Student: How does a nanobody grip a largely helical surface that mixes acidic, basic and greasy side chains?

Tutor: It has to suit each patch, here on a TIGR02444 family protein from Saccharophagus degradans. All structures and outcomes we discuss are computed, not measured.

Student: The target is: MSEVAGSGLWQKSLWESVLDSYSKPTVEQLSLAWQDQYGANVTLMLWCVWLQRENICLSKDVLQDVVATIKEVEDATLWPLRRARAALYDLSVITRVQQQLVKKQVLAAELSIEKILVHKLQDVTQKYIEVMRDVEAPLQLEDYLQSLAMPNAAMCAQEYLALAE

The starting nanobody is: EVQLLESGGGLVQPGGSLRLSCAASGRTSKIPGMAWFRQAPGKERELVSEIRRSGSTNYADSVKGRFTISRDNSKNTLYLQMNSLKPEDTAVYYCNAQFFSNFGDTEYWGQGTLVTVSS

Modelled complex:
Amino acid sequence: MSEVAGSGLWQKSLWESVLDSYSKPTVEQLSLAWQDQYGANVTLMLWCVWLQRENICLSKDVLQDVVATIKEVEDATLWPLRRARAALYDLSVITRVQQQLVKKQVLAAELSIEKILVHKLQDVTQKYIEVMRDVEAPLQLEDYLQSLAMPNAAMCAQEYLALAE
Amino acid sequence: EVQLLESGGGLVQPGGSLRLSCAASGRTSKIPGMAWFRQAPGKERELVSEIRRSGSTNYADSVKGRFTISRDNSKNTLYLQMNSLKPEDTAVYYCNAQFFSNFGDTEYWGQGTLVTVSS
Repeated sequence: MSEVAGSGLWQKSLWESVLDSYSKPTVEQLSLAWQDQYGANVTLMLWCVWLQRENICLSKDVLQDVVATIKEVEDATLWPLRRARAALYDLSVITRVQQQLVKKQVLAAELSIEKILVHKLQDVTQKYIEVMRDVEAPLQLEDYLQSLAMPNAAMCAQEYLALAE
Repeated sequence: EVQLLESGGGLVQPGGSLRLSCAASGRTSKIPGMAWFRQAPGKERELVSEIRRSGSTNYADSVKGRFTISRDNSKNTLYLQMNSLKPEDTAVYYCNAQFFSNFGDTEYWGQGTLVTVSS
């Protein structure tokens, strides 16, 4: 179901926006590098991109609560599932055909969880949807990357936003 | 972007040897498995050999004992040593890499290198 039709505040659903941005090879590669090196959550980064495109600002307290909630779900579900799907490439007892069959099902579970997280992010956004006209450009992505202790977080945020357009 | 570039193809007589290389370039985070495929004229592309991240290898029955797949991780390069070549090995050989990704695996193919085994 599309949540975009109920809000009237954005052109694309967050899910469509995430997939569109992530389909760009440079965005995918940088996302995965930061996930591996700093524990960055890709969906959260792309949500921040979407917020900036839509000129939506959320308070630092809301951002911090969302980050904590997403991390809890990711650690309990997505990381175990991703580990299992990645392991299928290394198991010698599994043929290439068997590998494809099983990883398709594991990926479907991962995508279902990602959609749940996207719905939660859109719900939070809709609850606090006030466009700030007289405030500096939103810095949600930079703030998130700083919370991960990423070096040069401001420059990294600008690069990611430009790549993800 | 990841790019795969094959080299080492050419014309060789039956019984000869060739060594194919596939250099991976671009920003890469993980490459869980790499493989060689081949496509003869008028036929479907078929798996020749694969090497998994663990180093485990698999070979098509038609090439077992004659072909050896290997990988040099320091150079991001995949190799296929082809010995005792036969006319039926004539094909375009393609390098394949699969990347683990969050919303699905990403698969890359090289442009291919022609191997012709003919007297």

Numbering is sequential along each chain, with no antibody scheme. What about serine in place of the binder's Asp105?

Tutor: This CDR3 aspartate pairs with target Arg85 and Lys103 and hydrogen-bonds to Tyr89. The design is predicted to bind far more weakly, with no reliable placement. Serine probably cannot replace the charge that suits this basic patch.

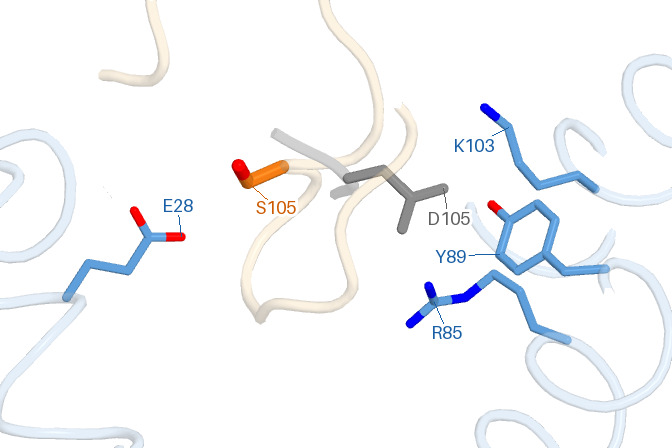
Serine replacing Asp105 near target Arg85, Tyr89 and Lys103, with the old side chain gray, the new orange and the target blue. The close-ups each come from a single predicted structure, whose polar contacts are dashed; a bond that most other predictions lack is treated as absent in the text.

Student: And tyrosine in place of Phe99?

Tutor: Phe99, in CDR3, has no steady contact. Tyrosine comes out ahead in the prediction and enters the reference, our best design so far. It rests against target Glu28, while binder Gln98 and Glu107 gain contacts with target Arg96, so the benefit may be indirect.

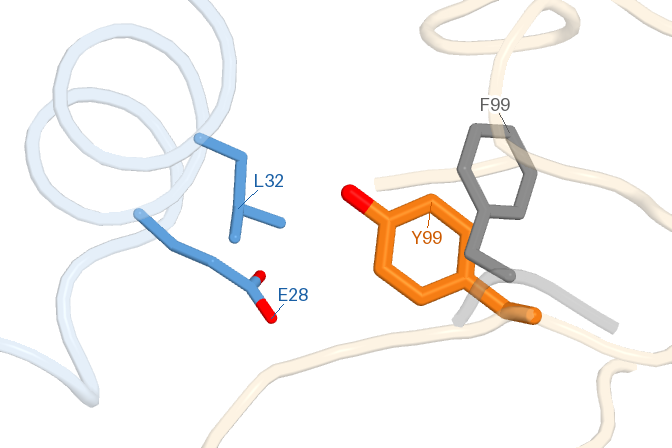
Tyrosine replacing Phe99 near target Glu28 and Leu32.

Student: Arginine in place of Asn102, with glycine in place of Asp105?

Tutor: Asn102 hydrogen-bonds to target Tyr22 and Gln35; Asp105 holds its salt bridges. The pair is much less likely to bind, by the model, and has no dependable position. Losing the aspartate could suffice, so arginine's effect is unknown.

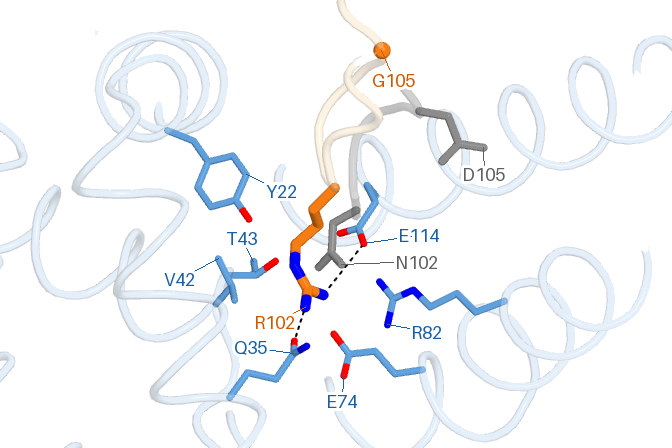
Arginine replacing Asn102 and glycine replacing Asp105, with target Tyr22, Gln35 and Glu114 among the residues drawn.

Student: Glutamate in place of Arg52?

Tutor: This CDR2 arginine hydrogen-bonds to the target backbone at Leu91 and Ile94. Expect a much weaker binder, with no settled placement. Glutamate presumably fails because it cannot donate hydrogen bonds to backbone carbonyls.

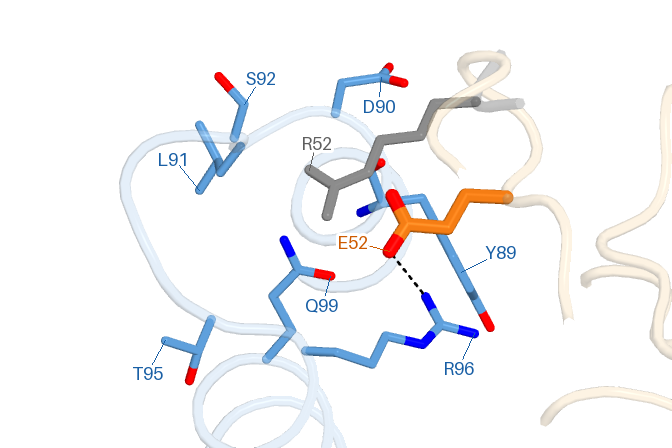
Glutamate replacing Arg52 near target Asp90, Leu91 and Ser92.

Student: Serine in place of Phe100, plus proline in place of Asp105?

Tutor: Phe100 lies against target Arg82, Arg85, Ala86 and Tyr89, and Asp105 faces the basic patch. Together the edits are expected to reduce affinity sharply. No trustworthy complex emerges, and the lost ring and lost charge cannot be weighed separately.

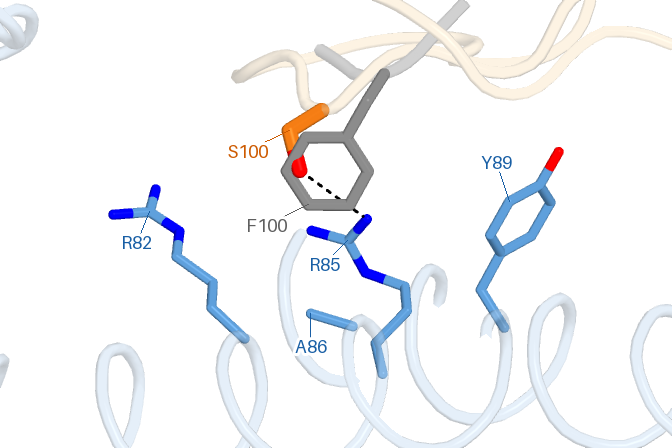
Serine replacing Phe100 near target Arg82, Arg85, Ala86 and Tyr89.

Student: Methionine in place of Ala35, and aspartate in place of Ser101?

Tutor: Ala35 grazes target Arg96. Ser101 hydrogen-bonds to target Tyr22, Glu28 and, through its backbone, Arg85. This design falls behind in the prediction. Methionine meets Arg96, but binder Glu50 loses its salt bridge there, and aspartate brings negative charge beside Glu28. Either could hurt.

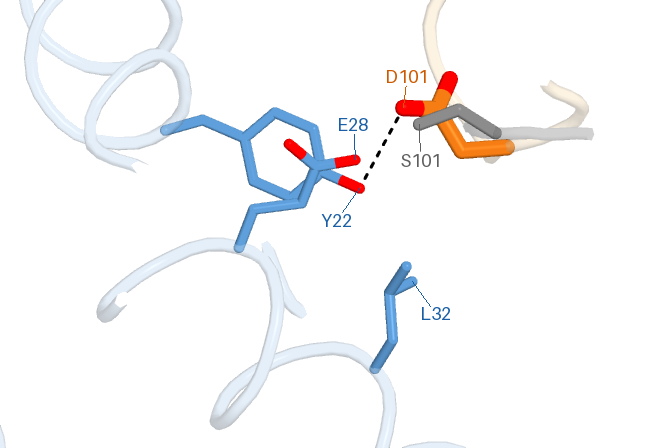
Aspartate replacing Ser101 near target Tyr22, Glu28 and Leu32.

Student: Aspartate in place of Phe103?

Tutor: The ring nestles among target Trp15, Val18, Leu19, Tyr22, Leu111 and Glu114. Predicted binding is far weaker, and the model cannot place the nanobody reliably. Burying a charge in this mostly greasy pocket, beside a glutamate, is probably costly.

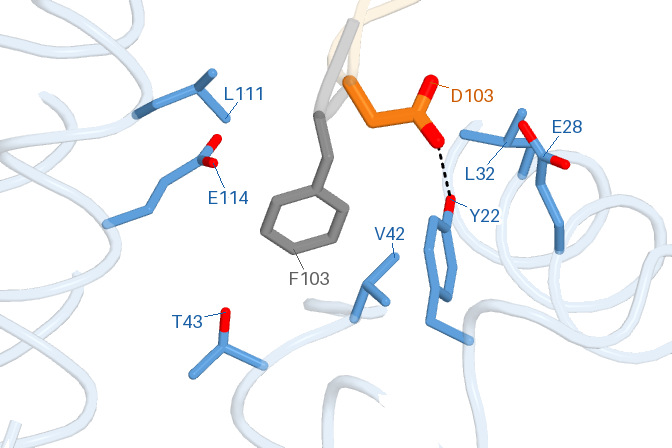
Aspartate replacing Phe103 near target Tyr22, Leu111 and Glu114.

Student: Serine in place of Tyr99?

Tutor: Tyr99 leans on target Glu28. Predicted affinity is about unchanged, and the reference keeps tyrosine. Serine makes no steady contact, so the ring seems dispensable here; the contacts do not explain why serine matches tyrosine when phenylalanine does not.

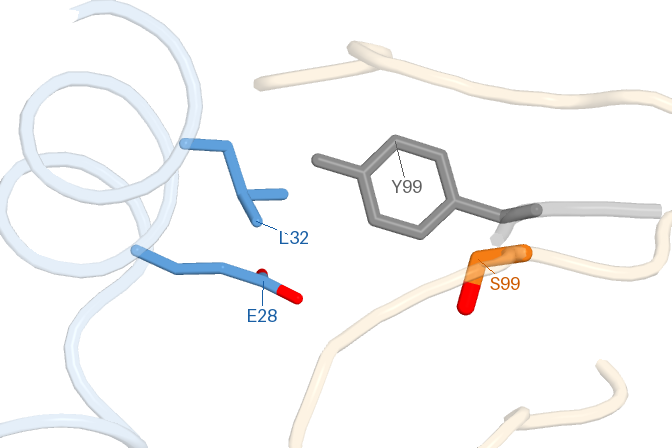
Serine replacing Tyr99 near target Glu28 and Leu32.

Student: Leucine in place of Phe103?

Tutor: That is the pocket ring again. The design is expected to be a weaker binder. Leucine keeps target Tyr22, Leu111 and Glu114 but misses Trp15, Val18 and Leu19, suggesting that the pocket needs size as well as greasiness.

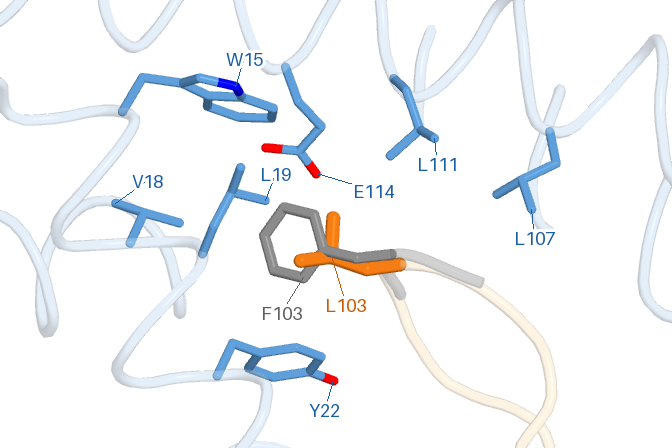
Leucine replacing Phe103 near target Trp15, Val18, Leu19 and Tyr22.

Student: Arginine in place of both Lys30 and Pro32?

Tutor: In CDR1, Lys30 pairs with target Asp36 and Pro32 touches target Tyr89. The design is predicted to bind more tightly, and both edits join the reference. Arg30 keeps the salt bridge and adds target Leu32, while Arg32 still meets Tyr89. The added contact may help, but neither edit is isolated.

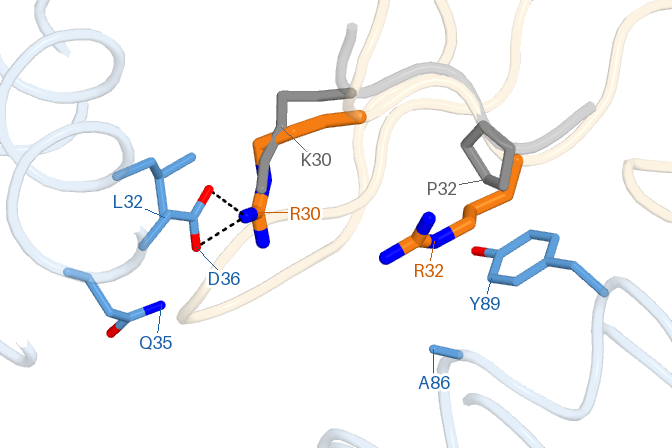
Arginines replacing Lys30 and Pro32 near target Leu32, Asp36 and Tyr89.

Student: Serine in place of Gly33, with arginine in place of Gly104?

Tutor: Gly33 has no steady partner, and Gly104 only brushes target Leu107. These edits are expected to enhance affinity, and both are carried forward. Ser33 skims target Arg96. Arg104 pairs with target Glu28, touches Ser23 and hydrogen-bonds to the Tyr22 backbone. Binder Arg32 also gains a salt bridge to target Asp90. Matching these acids plausibly helps, though the edits share the credit.

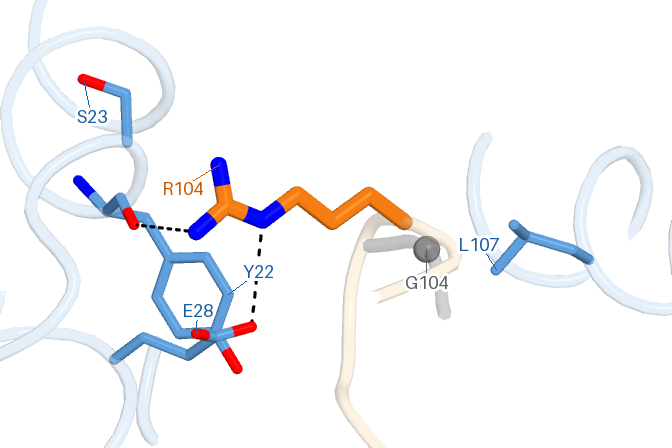
Arginine replacing Gly104 near target Tyr22, Ser23, Glu28 and Leu107.

Student: Lysine in place of Arg32?

Tutor: Arg32 contacts target Tyr89 and Asp90. The two come out level in the prediction, so arginine stays. Lysine keeps Tyr89 without the salt bridge, which apparently contributes little.

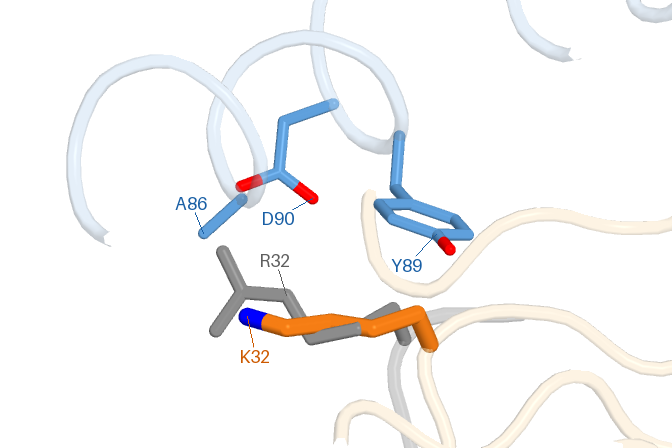
Lysine replacing Arg32 near target Ala86, Tyr89 and Asp90.

Student: Threonine in place of Ser56, and lysine in place of Phe100?

Tutor: Ser56, in CDR2, hardly reaches target Ser92; Phe100 covers the patch around target Arg85. The design is less likely to bind, by the model. Threonine rests against Ser92. Lysine keeps much of the ring's contact but puts positive charge beside Arg85, a likely though unisolated cause.

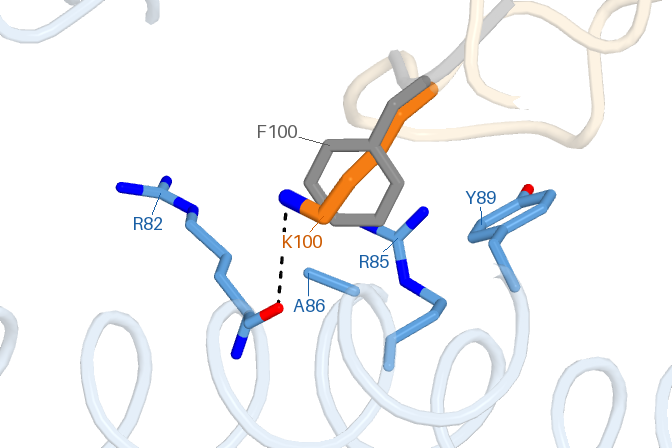
Lysine replacing Phe100 near target Arg82, Arg85, Ala86 and Tyr89.

Student: Proline in place of Tyr99, with serine in place of Asp105?

Tutor: Tyr99 now touches target Glu28, Gln29 and Leu32, and Asp105 pairs with target Lys103. The design comes out far behind in the prediction, without a credible placement. Ser105 alone does similar damage earlier, so proline's share is unclear.

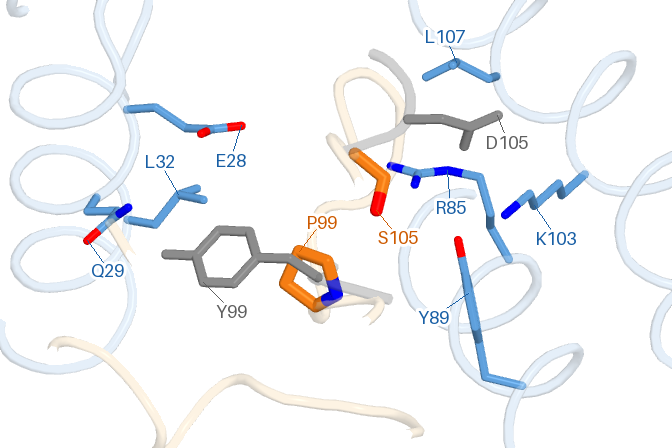
Serine replacing Asp105 and proline replacing Tyr99, laid onto the earlier design's pose near target Glu28, Arg85 and Lys103.

Student: Glutamate in place of Tyr99, and lysine in place of Arg104?

Tutor: Both old residues contact target Glu28. The design is predicted to bind more weakly. Lysine keeps that salt bridge but loses the hydrogen bond to target Tyr22, while glutamate sits near Glu28's like charge. Binder Asp105 also loses its salt bridge. Repulsion may contribute, but the edits are inseparable.

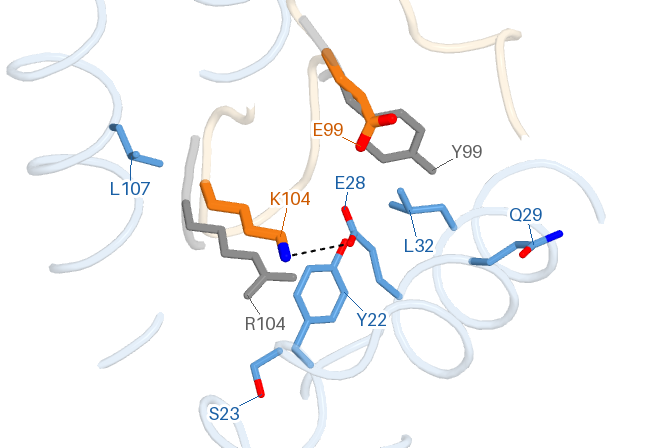
Lysine replacing Arg104 and glutamate replacing Tyr99 near target Tyr22, Ser23 and Glu28.

Student: Which design is best overall?

Tutor: The one carrying Arg30, Arg32, Ser33, Tyr99 and Arg104. It is expected to be a much stronger binder than the start, with a confidently modelled interface.

Its sequence is: EVQLLESGGGLVQPGGSLRLSCAASGRTSRIRSMAWFRQAPGKERELVSEIRRSGSTNYADSVKGRFTISRDNSKNTLYLQMNSLKPEDTAVYYCNAQYFSNFRDTEYWGQGTLVTVSS

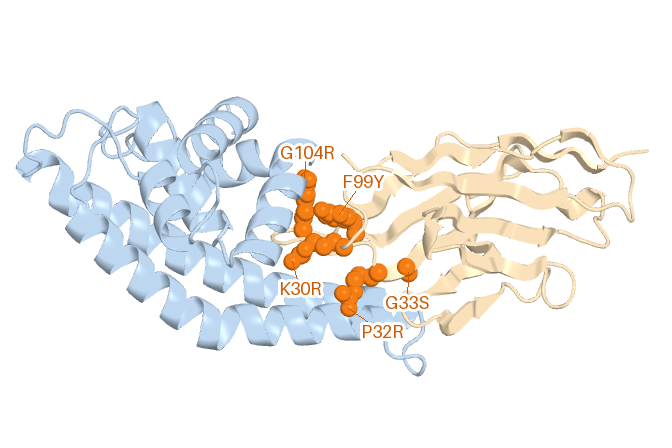
The final complex, target pale blue and binder pale orange, with side chains that differ from the start as orange spheres.

Student: What does this target want from a binder?

Tutor: The predictions favor a large aromatic at binder position 103 for the greasy pocket, aspartate at 105 for the patch around target Lys103, and arginine at 52 for the target's loop backbone. Paired edits also support phenylalanine at 100, serine at 101, and arginines at 30 and 104 facing target Asp36 and Glu28. Position 32 accepts arginine or lysine, and 99 tyrosine or serine. Avoid shrinking or charging 103, removing the acid at 105 or reversing the charge at 52, and be wary of acids beside target Glu28 or bases beside Arg85.